Biochemist: The target is the MerR-type HTH transcription regulator domain-containing protein from Desulfonema limicola, and the binder is a nanobody. Both the structures and the binding outcomes we discuss are computed predictions; nothing here has been measured in a laboratory.
Target sequence: MKKNDYGIGEVTHLTGVTIKQLRYWEEKNLIPKPERIVCGERAYRRYDEELLKLISTMKKLIDEGMTVSGASKKAQEIITDEEIKNMEVKNDA
Starting nanobody, numbered sequentially along the chain: EVQLVESGGGVVQPGGSLRLSCVASRITSGLFPIAWYRQTPGNQRDWLATILQGGTTRYADSVKGRFTVSRDNAKNTVYLQMNSLRPEDTALYYCRDELRNYWGQGTLVTVSS

Biochemist: The first variant is L52I. L52 sits in CDR2, the nanobody's second binding loop, and rests against the target's E77 and T80. What does the swap do?

Structural biologist: It is predicted to be neutral, so the starting design remains the parent. I52 still touches E77 and T80 and adds Q76, but the binder's L99 loses its contacts with Q76 and I79. The two side chains are similar in size and equally nonpolar, which probably explains the small effect.

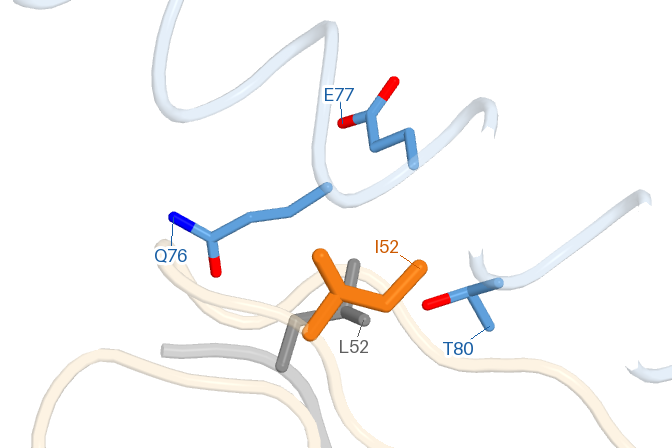
Close-up of L52I, with the old side chain gray, the new one orange and the target's Q76, E77 and T80 blue. Each close-up shows one of several predicted models, with close polar atoms joined by dashes; a bond that most other predictions lack is treated as absent in the text.

Biochemist: Next is E98T, in CDR3, the third loop. In the parent, E98 lies near the target's E83, and both are negatively charged. How does threonine fare?

Structural biologist: This variant comes out ahead in the prediction, and T98 is carried into the new parent. The threonine makes only light contact with T80 and E83, and L99 loses its contact with I79. The gain therefore probably comes from removing a repulsion between like charges, not from building new contact.

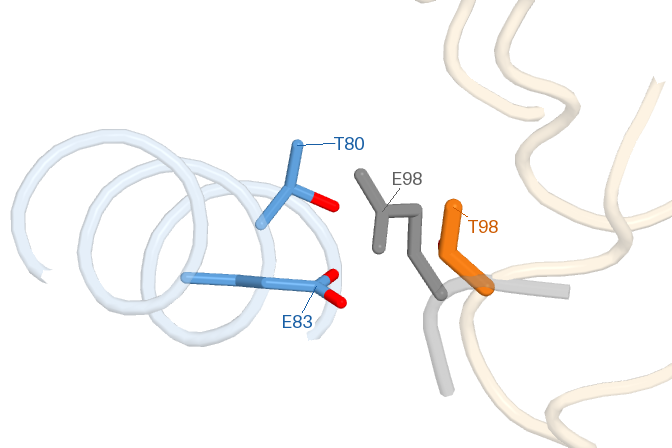
Close-up of E98T beside the target's T80 and E83.

Biochemist: Now two changes together, P33N+L52M. P33, in CDR1, the first loop, leans on the target's Q76, while L52 covers E77 and T80. What happens?

Structural biologist: The pair is predicted to improve binding, and both changes join the parent. M52 reaches Q76 as well as E77 and T80, while N33 lightly meets Q76 and T80. Q53 exchanges its side-chain hydrogen bonds to N29 and Q76 for one from its backbone to Q76, and the salt bridge between the binder's R96 and the target's E83 is lost. Methionine's longer nonpolar side chain may help, but this variant can't separate the two changes.

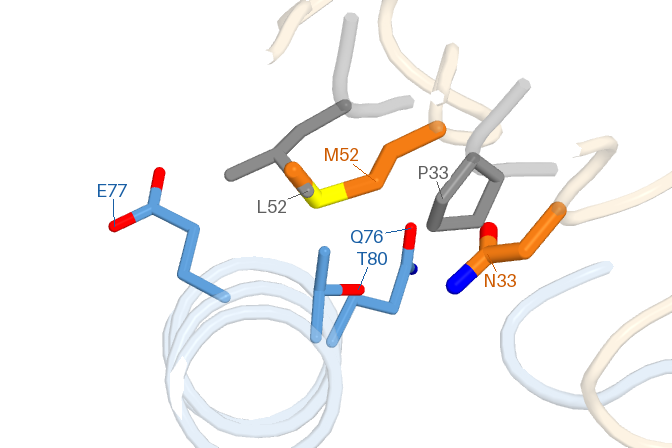
Close-up of P33N and L52M, with the target's Q76, E77 and T80.

Biochemist: What if M52L puts leucine back while N33 and T98 stay? M52 currently touches Q76, E77 and T80.

Structural biologist: That change is predicted to impair binding, so the parent keeps M52. L52 touches the same three residues, and N33 and T56 even gain hydrogen bonds, to Q76 and E77. But F32 in CDR1 loses the target's N29, L30 and I31. That lost nonpolar contact is the likelier cost.

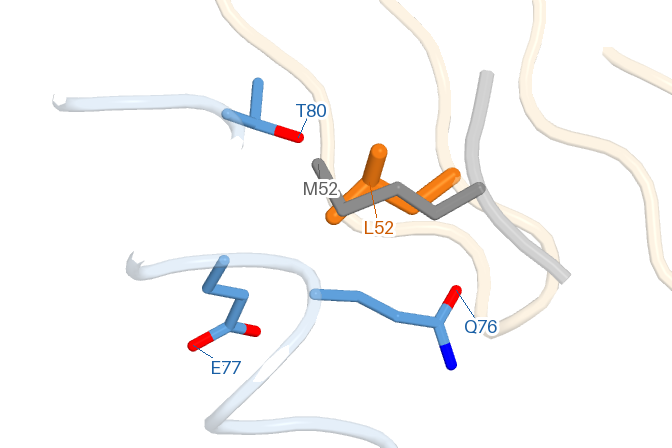
Close-up of M52L against the target's Q76, E77 and T80.

Biochemist: Consider T98I+N101D, both in CDR3. T98 lies lightly against the target's E50 and E83, and N101 against D48 and E50. Does the pair help?

Structural biologist: It is predicted to be strongly damaging, and the parent is unchanged. I98 gains firmer contact with T80 and E83, while D101 only grazes K3. N33 picks up hydrogen bonds to T80 and Q76's backbone, yet F32, W47 and T50 each lose a contact. Placing a negative charge in a region that holds D48 and E50 is a plausible cause, though the two changes are not separated.

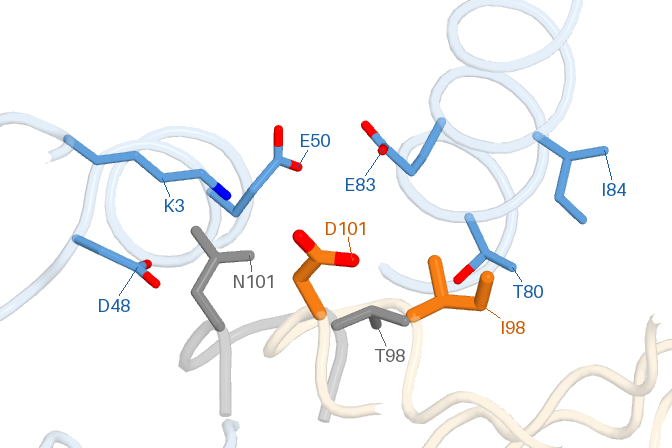
Close-up of T98I and N101D, with the target's K3, D48, E50, T80, E83 and I84.

Biochemist: The next variant is R58Y+L99V+N101H. R58, in CDR2, forms a salt bridge with the target's D81 and touches I84. L99 contacts P32, E50 and L54, and N101 lies near D48 and E50. Can the interface absorb all three?

Structural biologist: By the model, this variant is far less likely to bind, and the parent stands. The predicted pose is too uncertain to assign new contacts. Tyrosine carries no positive charge to pair with D81, which may account for part of the fall, but the three changes can't be told apart.

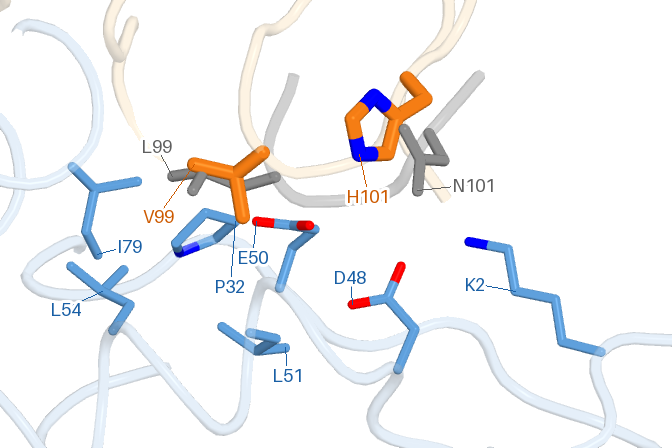
Close-up of L99V and N101H, with the target's K2, P32, D48, E50, L51, L54 and I79.

Biochemist: Take T56R+L99F+Y102W. T56, in CDR2, lightly touches E77; L99 contacts P32, E50 and L54; Y102, late in CDR3, brushes E35. What is the verdict?

Structural biologist: The combination falls far behind the parent in the prediction and is dropped. R56 does form a salt bridge with E77. F99 shifts to L54, Q76 and I79, with a backbone hydrogen bond to L51, and W102 still only brushes E35. These contacts don't explain so large a drop, and none of the three changes can be singled out.

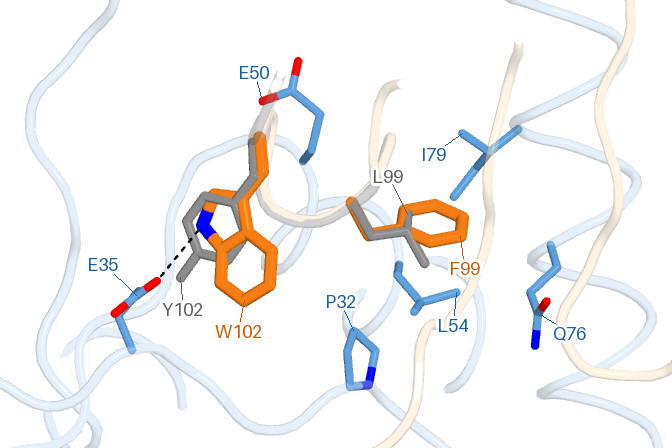
Close-up of L99F and Y102W, with the target's P32, E35, E50, L54, Q76 and I79.

Biochemist: F32Y is a single change in CDR1. F32 sits against the target's N29, L30, I31, P32 and Q76. What does adding one hydroxyl do?

Structural biologist: It is predicted to be highly deleterious, so F32 stays in the parent. Y32 keeps no lasting contact with the target. The neighboring L31 of the binder moves onto I31 and P32, and R96 regains its salt bridge with E83, but neither makes up the loss. The polar hydroxyl probably suits this largely nonpolar patch poorly.

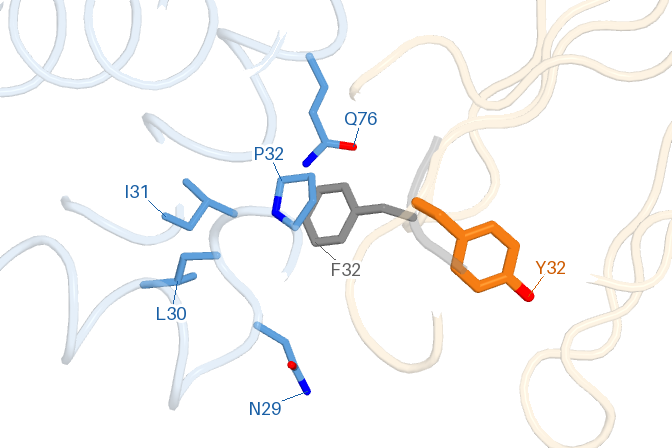
Close-up of F32Y, with the target's N29, L30, I31, P32 and Q76.

Biochemist: What about F32W+R100E? F32 has the contacts just described, and R100 in CDR3 touches P32 and hydrogen-bonds to K33's backbone.

Structural biologist: The pair is predicted to impair binding severely, and the parent is kept. W32 touches all five of the residues F32 did, while E100 keeps P32 but loses the bond to K33. In the starting design R100 also paired with the target's D48, so a negative charge here probably fits badly. How much harm comes from the tryptophan is unclear from this variant.

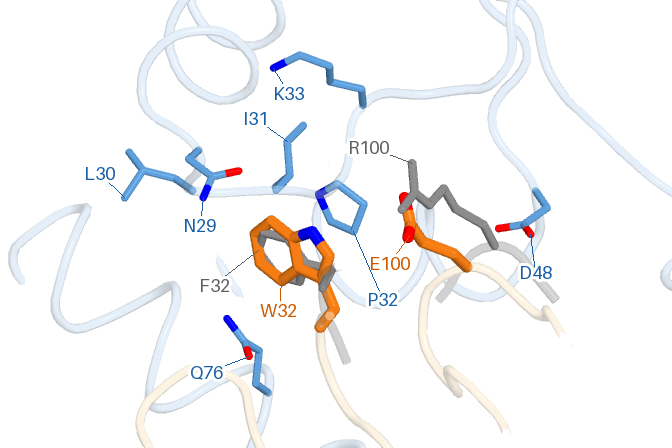
Close-up of F32W and R100E, with the target's N29, L30, I31, P32, K33, D48 and Q76.

Biochemist: Now G30L+M52L. G30, in CDR1, has no lasting contact with the target; M52 touches Q76, E77 and T80. Where does this one land?

Structural biologist: It is predicted to be tolerated, level with the parent, which therefore stays as it is. The binder's new L30 touches the target's N29, and Q53's side chain recovers its hydrogen bonds to Q76 and N29's backbone. L52 keeps E77 and T80 only. Since M52L alone is predicted to do harm, G30L appears to offset it, perhaps by adding nonpolar surface.

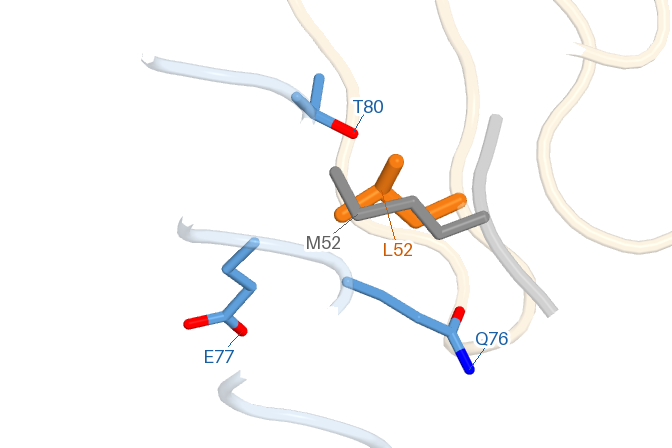
Close-up of M52L from this variant, with the target's Q76, E77 and T80.

Biochemist: Then S29R+R58T+R96Y. S29 in CDR1 touches K33, R58 pairs with D81 and touches I84, and R96 in CDR3 lies near E50 and E83. What follows?

Structural biologist: The model makes this variant much less likely to bind, and the parent is retained. Its pose is again too uncertain to read contacts from. Two positive charges facing acidic target residues are gone and a new one lies near K33, so charge is a reasonable suspect, but the blame can't be divided.

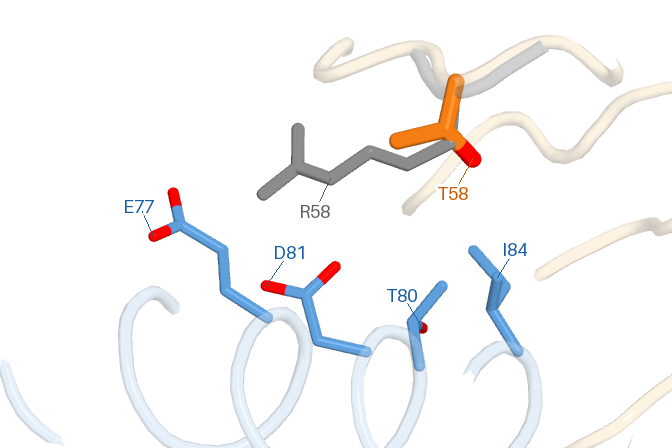
Close-up of R58T, laid onto the earlier design's pose, with the target's E77, T80, D81 and I84.

Biochemist: F32W returns, this time alone, with R100 intact. Does F32's patch of N29, L30, I31, P32 and Q76 accept it?

Structural biologist: The variant comes out behind in the prediction, and the parent keeps F32. W32 again touches all five residues, but L99 loses L54 and R100 loses its bond to K33's backbone. Tryptophan's extra bulk may disturb these neighbors. The drop is smaller than with R100E added, which suggests that the glutamate does harm of its own.

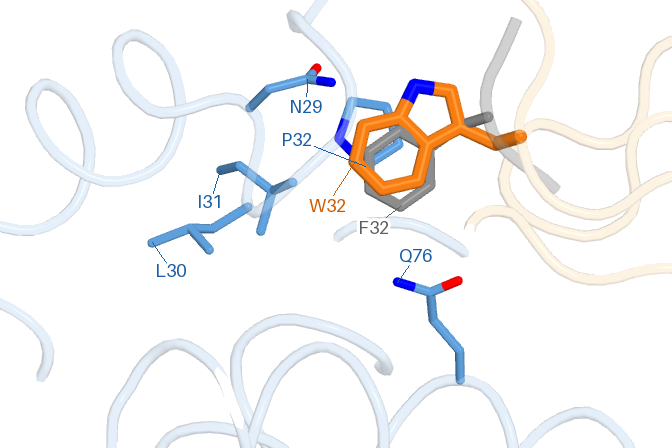
Close-up of F32W, with the target's N29, L30, I31, P32 and Q76.

Biochemist: M52L+T56S pairs two CDR2 changes. M52 covers Q76, E77 and T80, and T56 lightly touches E77. Is the smaller S56 useful?

Structural biologist: The pair is predicted to be damaging, and the parent does not change. L52 and S56 hold their predecessors' contacts, and R96 regains its salt bridge with E83, but F32 loses N29 and the target's L30. M52L alone also falls behind, so leucine may account for the result; S56 shows no clear benefit.

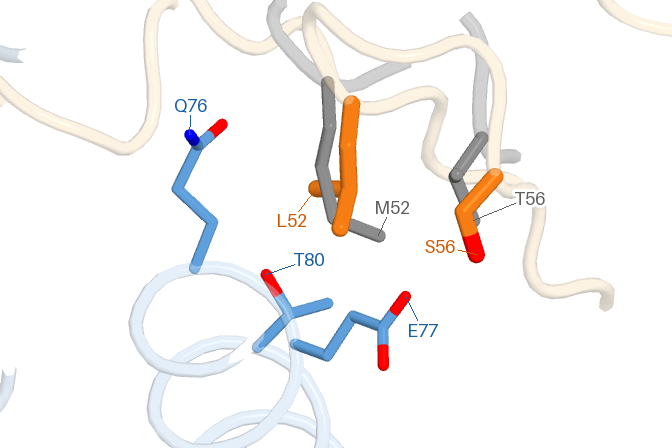
Close-up of M52L and T56S, with the target's Q76, E77 and T80.

Biochemist: Add a third change: M52L+T56S+T98E. T98 lies lightly against E50 and E83, with M52 and T56 placed as before. What does the glutamate do?

Structural biologist: This variant, too, is predicted to impair binding, and T98 remains in the parent. Q53's side chain regains its bonds to Q76 and N29's backbone, but F32 loses Q76 and L99 loses L54. E98 again sits near E83 with the same charge, an unfavorable arrangement, though its share of the loss isn't isolated.

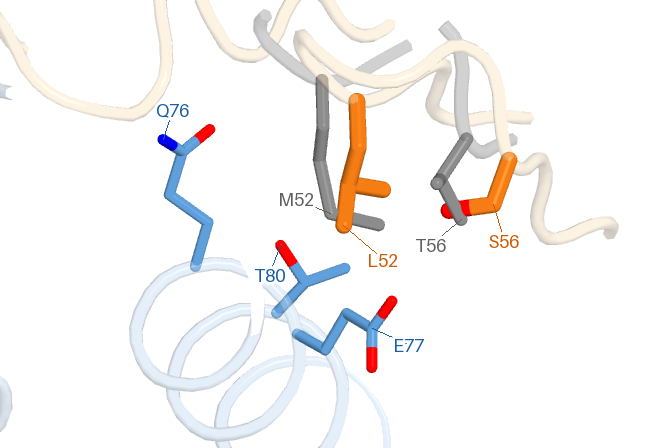
Close-up of M52L and T56S from the triple variant, with the target's Q76, E77 and T80.

Biochemist: Next, S29G+G30L+M52L. S29 touches K33, G30 touches nothing lasting, and M52 covers Q76, E77 and T80. How does it compare?

Structural biologist: It is predicted to be advantageous, and all three changes enter the parent. The binder's L30 touches N29, L52 holds E77 and T80, N33 bonds to T80, and Q53's side chain bonds to Q76 and N29's backbone. G29 makes no lasting contact. Without S29G the other two changes only match the parent, so glycine seems to help in this setting, but the contacts don't show why.

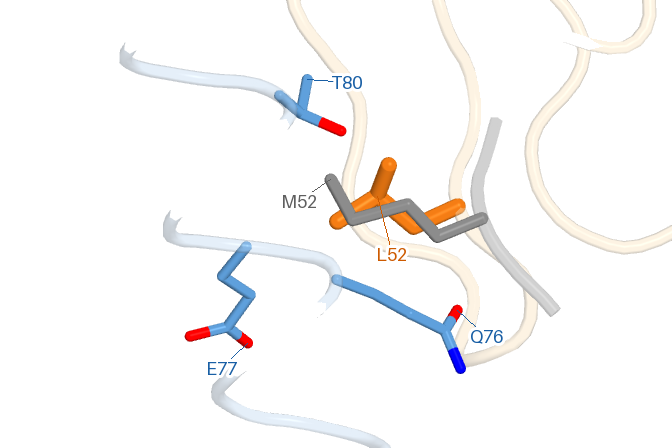
Close-up of M52L from this variant, with the target's Q76, E77 and T80.

Biochemist: From that parent, L30Y+N101D. The binder's L30 touches N29, and N101 lies near D48 and E50. What is predicted?

Structural biologist: A large loss of binding, so the parent holds. Y30 still touches N29, but D101 has no lasting contact. N33 loses its bond to T80, and L99 its backbone bond to L51. N101D also appears in the earlier failing pair with T98I, so a negative charge near D48 and E50 is again the likely problem, though L30Y may contribute.

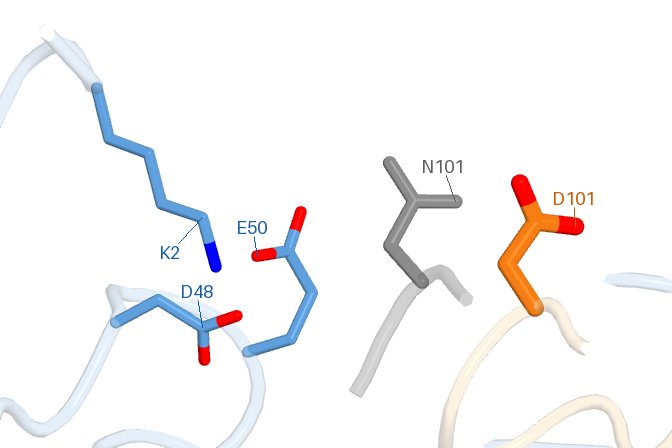
Close-up of N101D, with the target's K2, D48 and E50.

Biochemist: Which design finishes as the best, and how does it compare with the start?

Structural biologist: The S29G+G30L+M52L variant does, and it is predicted to bind far better than the start. It differs by S29G, G30L, P33N and E98T; position 52 is leucine again.
Final design: EVQLVESGGGVVQPGGSLRLSCVASRITGLLFNIAWYRQTPGNQRDWLATILQGGTTRYADSVKGRFTVSRDNAKNTVYLQMNSLRPEDTALYYCRDTLRNYWGQGTLVTVSS

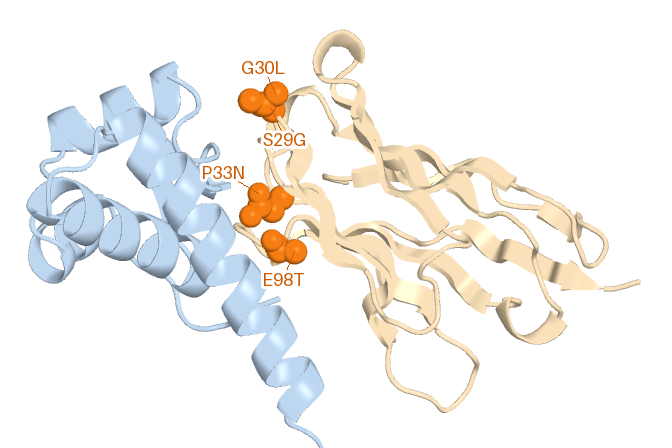
The whole final complex, target pale blue and binder pale orange, with the side chains that differ from the start shown as orange spheres.

Biochemist: So what does this target want from a binder?

Structural biologist: The predictions favor a nonpolar center with well-placed charge around it. Position 32 wants phenylalanine against the target's L30, I31 and P32: tyrosine and tryptophan each lose when tested alone. Position 52 wants a nonpolar side chain, but the best one depends on its neighbors. Methionine beats leucine while G30 is present, and leucine serves well beside L30 and G29.

Around that center, R58 pairs with D81, and R100 bonds to K33's backbone. Every variant that replaces either one does badly, though always alongside other changes. Q53 was never varied, but its side chain bonds to N29 and Q76 in the final design. L99 is also worth keeping, with the caution that valine and phenylalanine were tried only in combinations. N33 can bond to T80, but its own contribution was never separated from L52M.

Above all, avoid adding negative charge in CDR3. The target presents D48, E50 and E83 there, and removing E98 is the clearest single gain. Aspartate at 101 appears in two badly failing pairs, and glutamate at 100 seems to worsen an already weakened variant. Finally, a new contact is no guarantee: R56 gains a salt bridge with E77 in a variant that still falls far behind.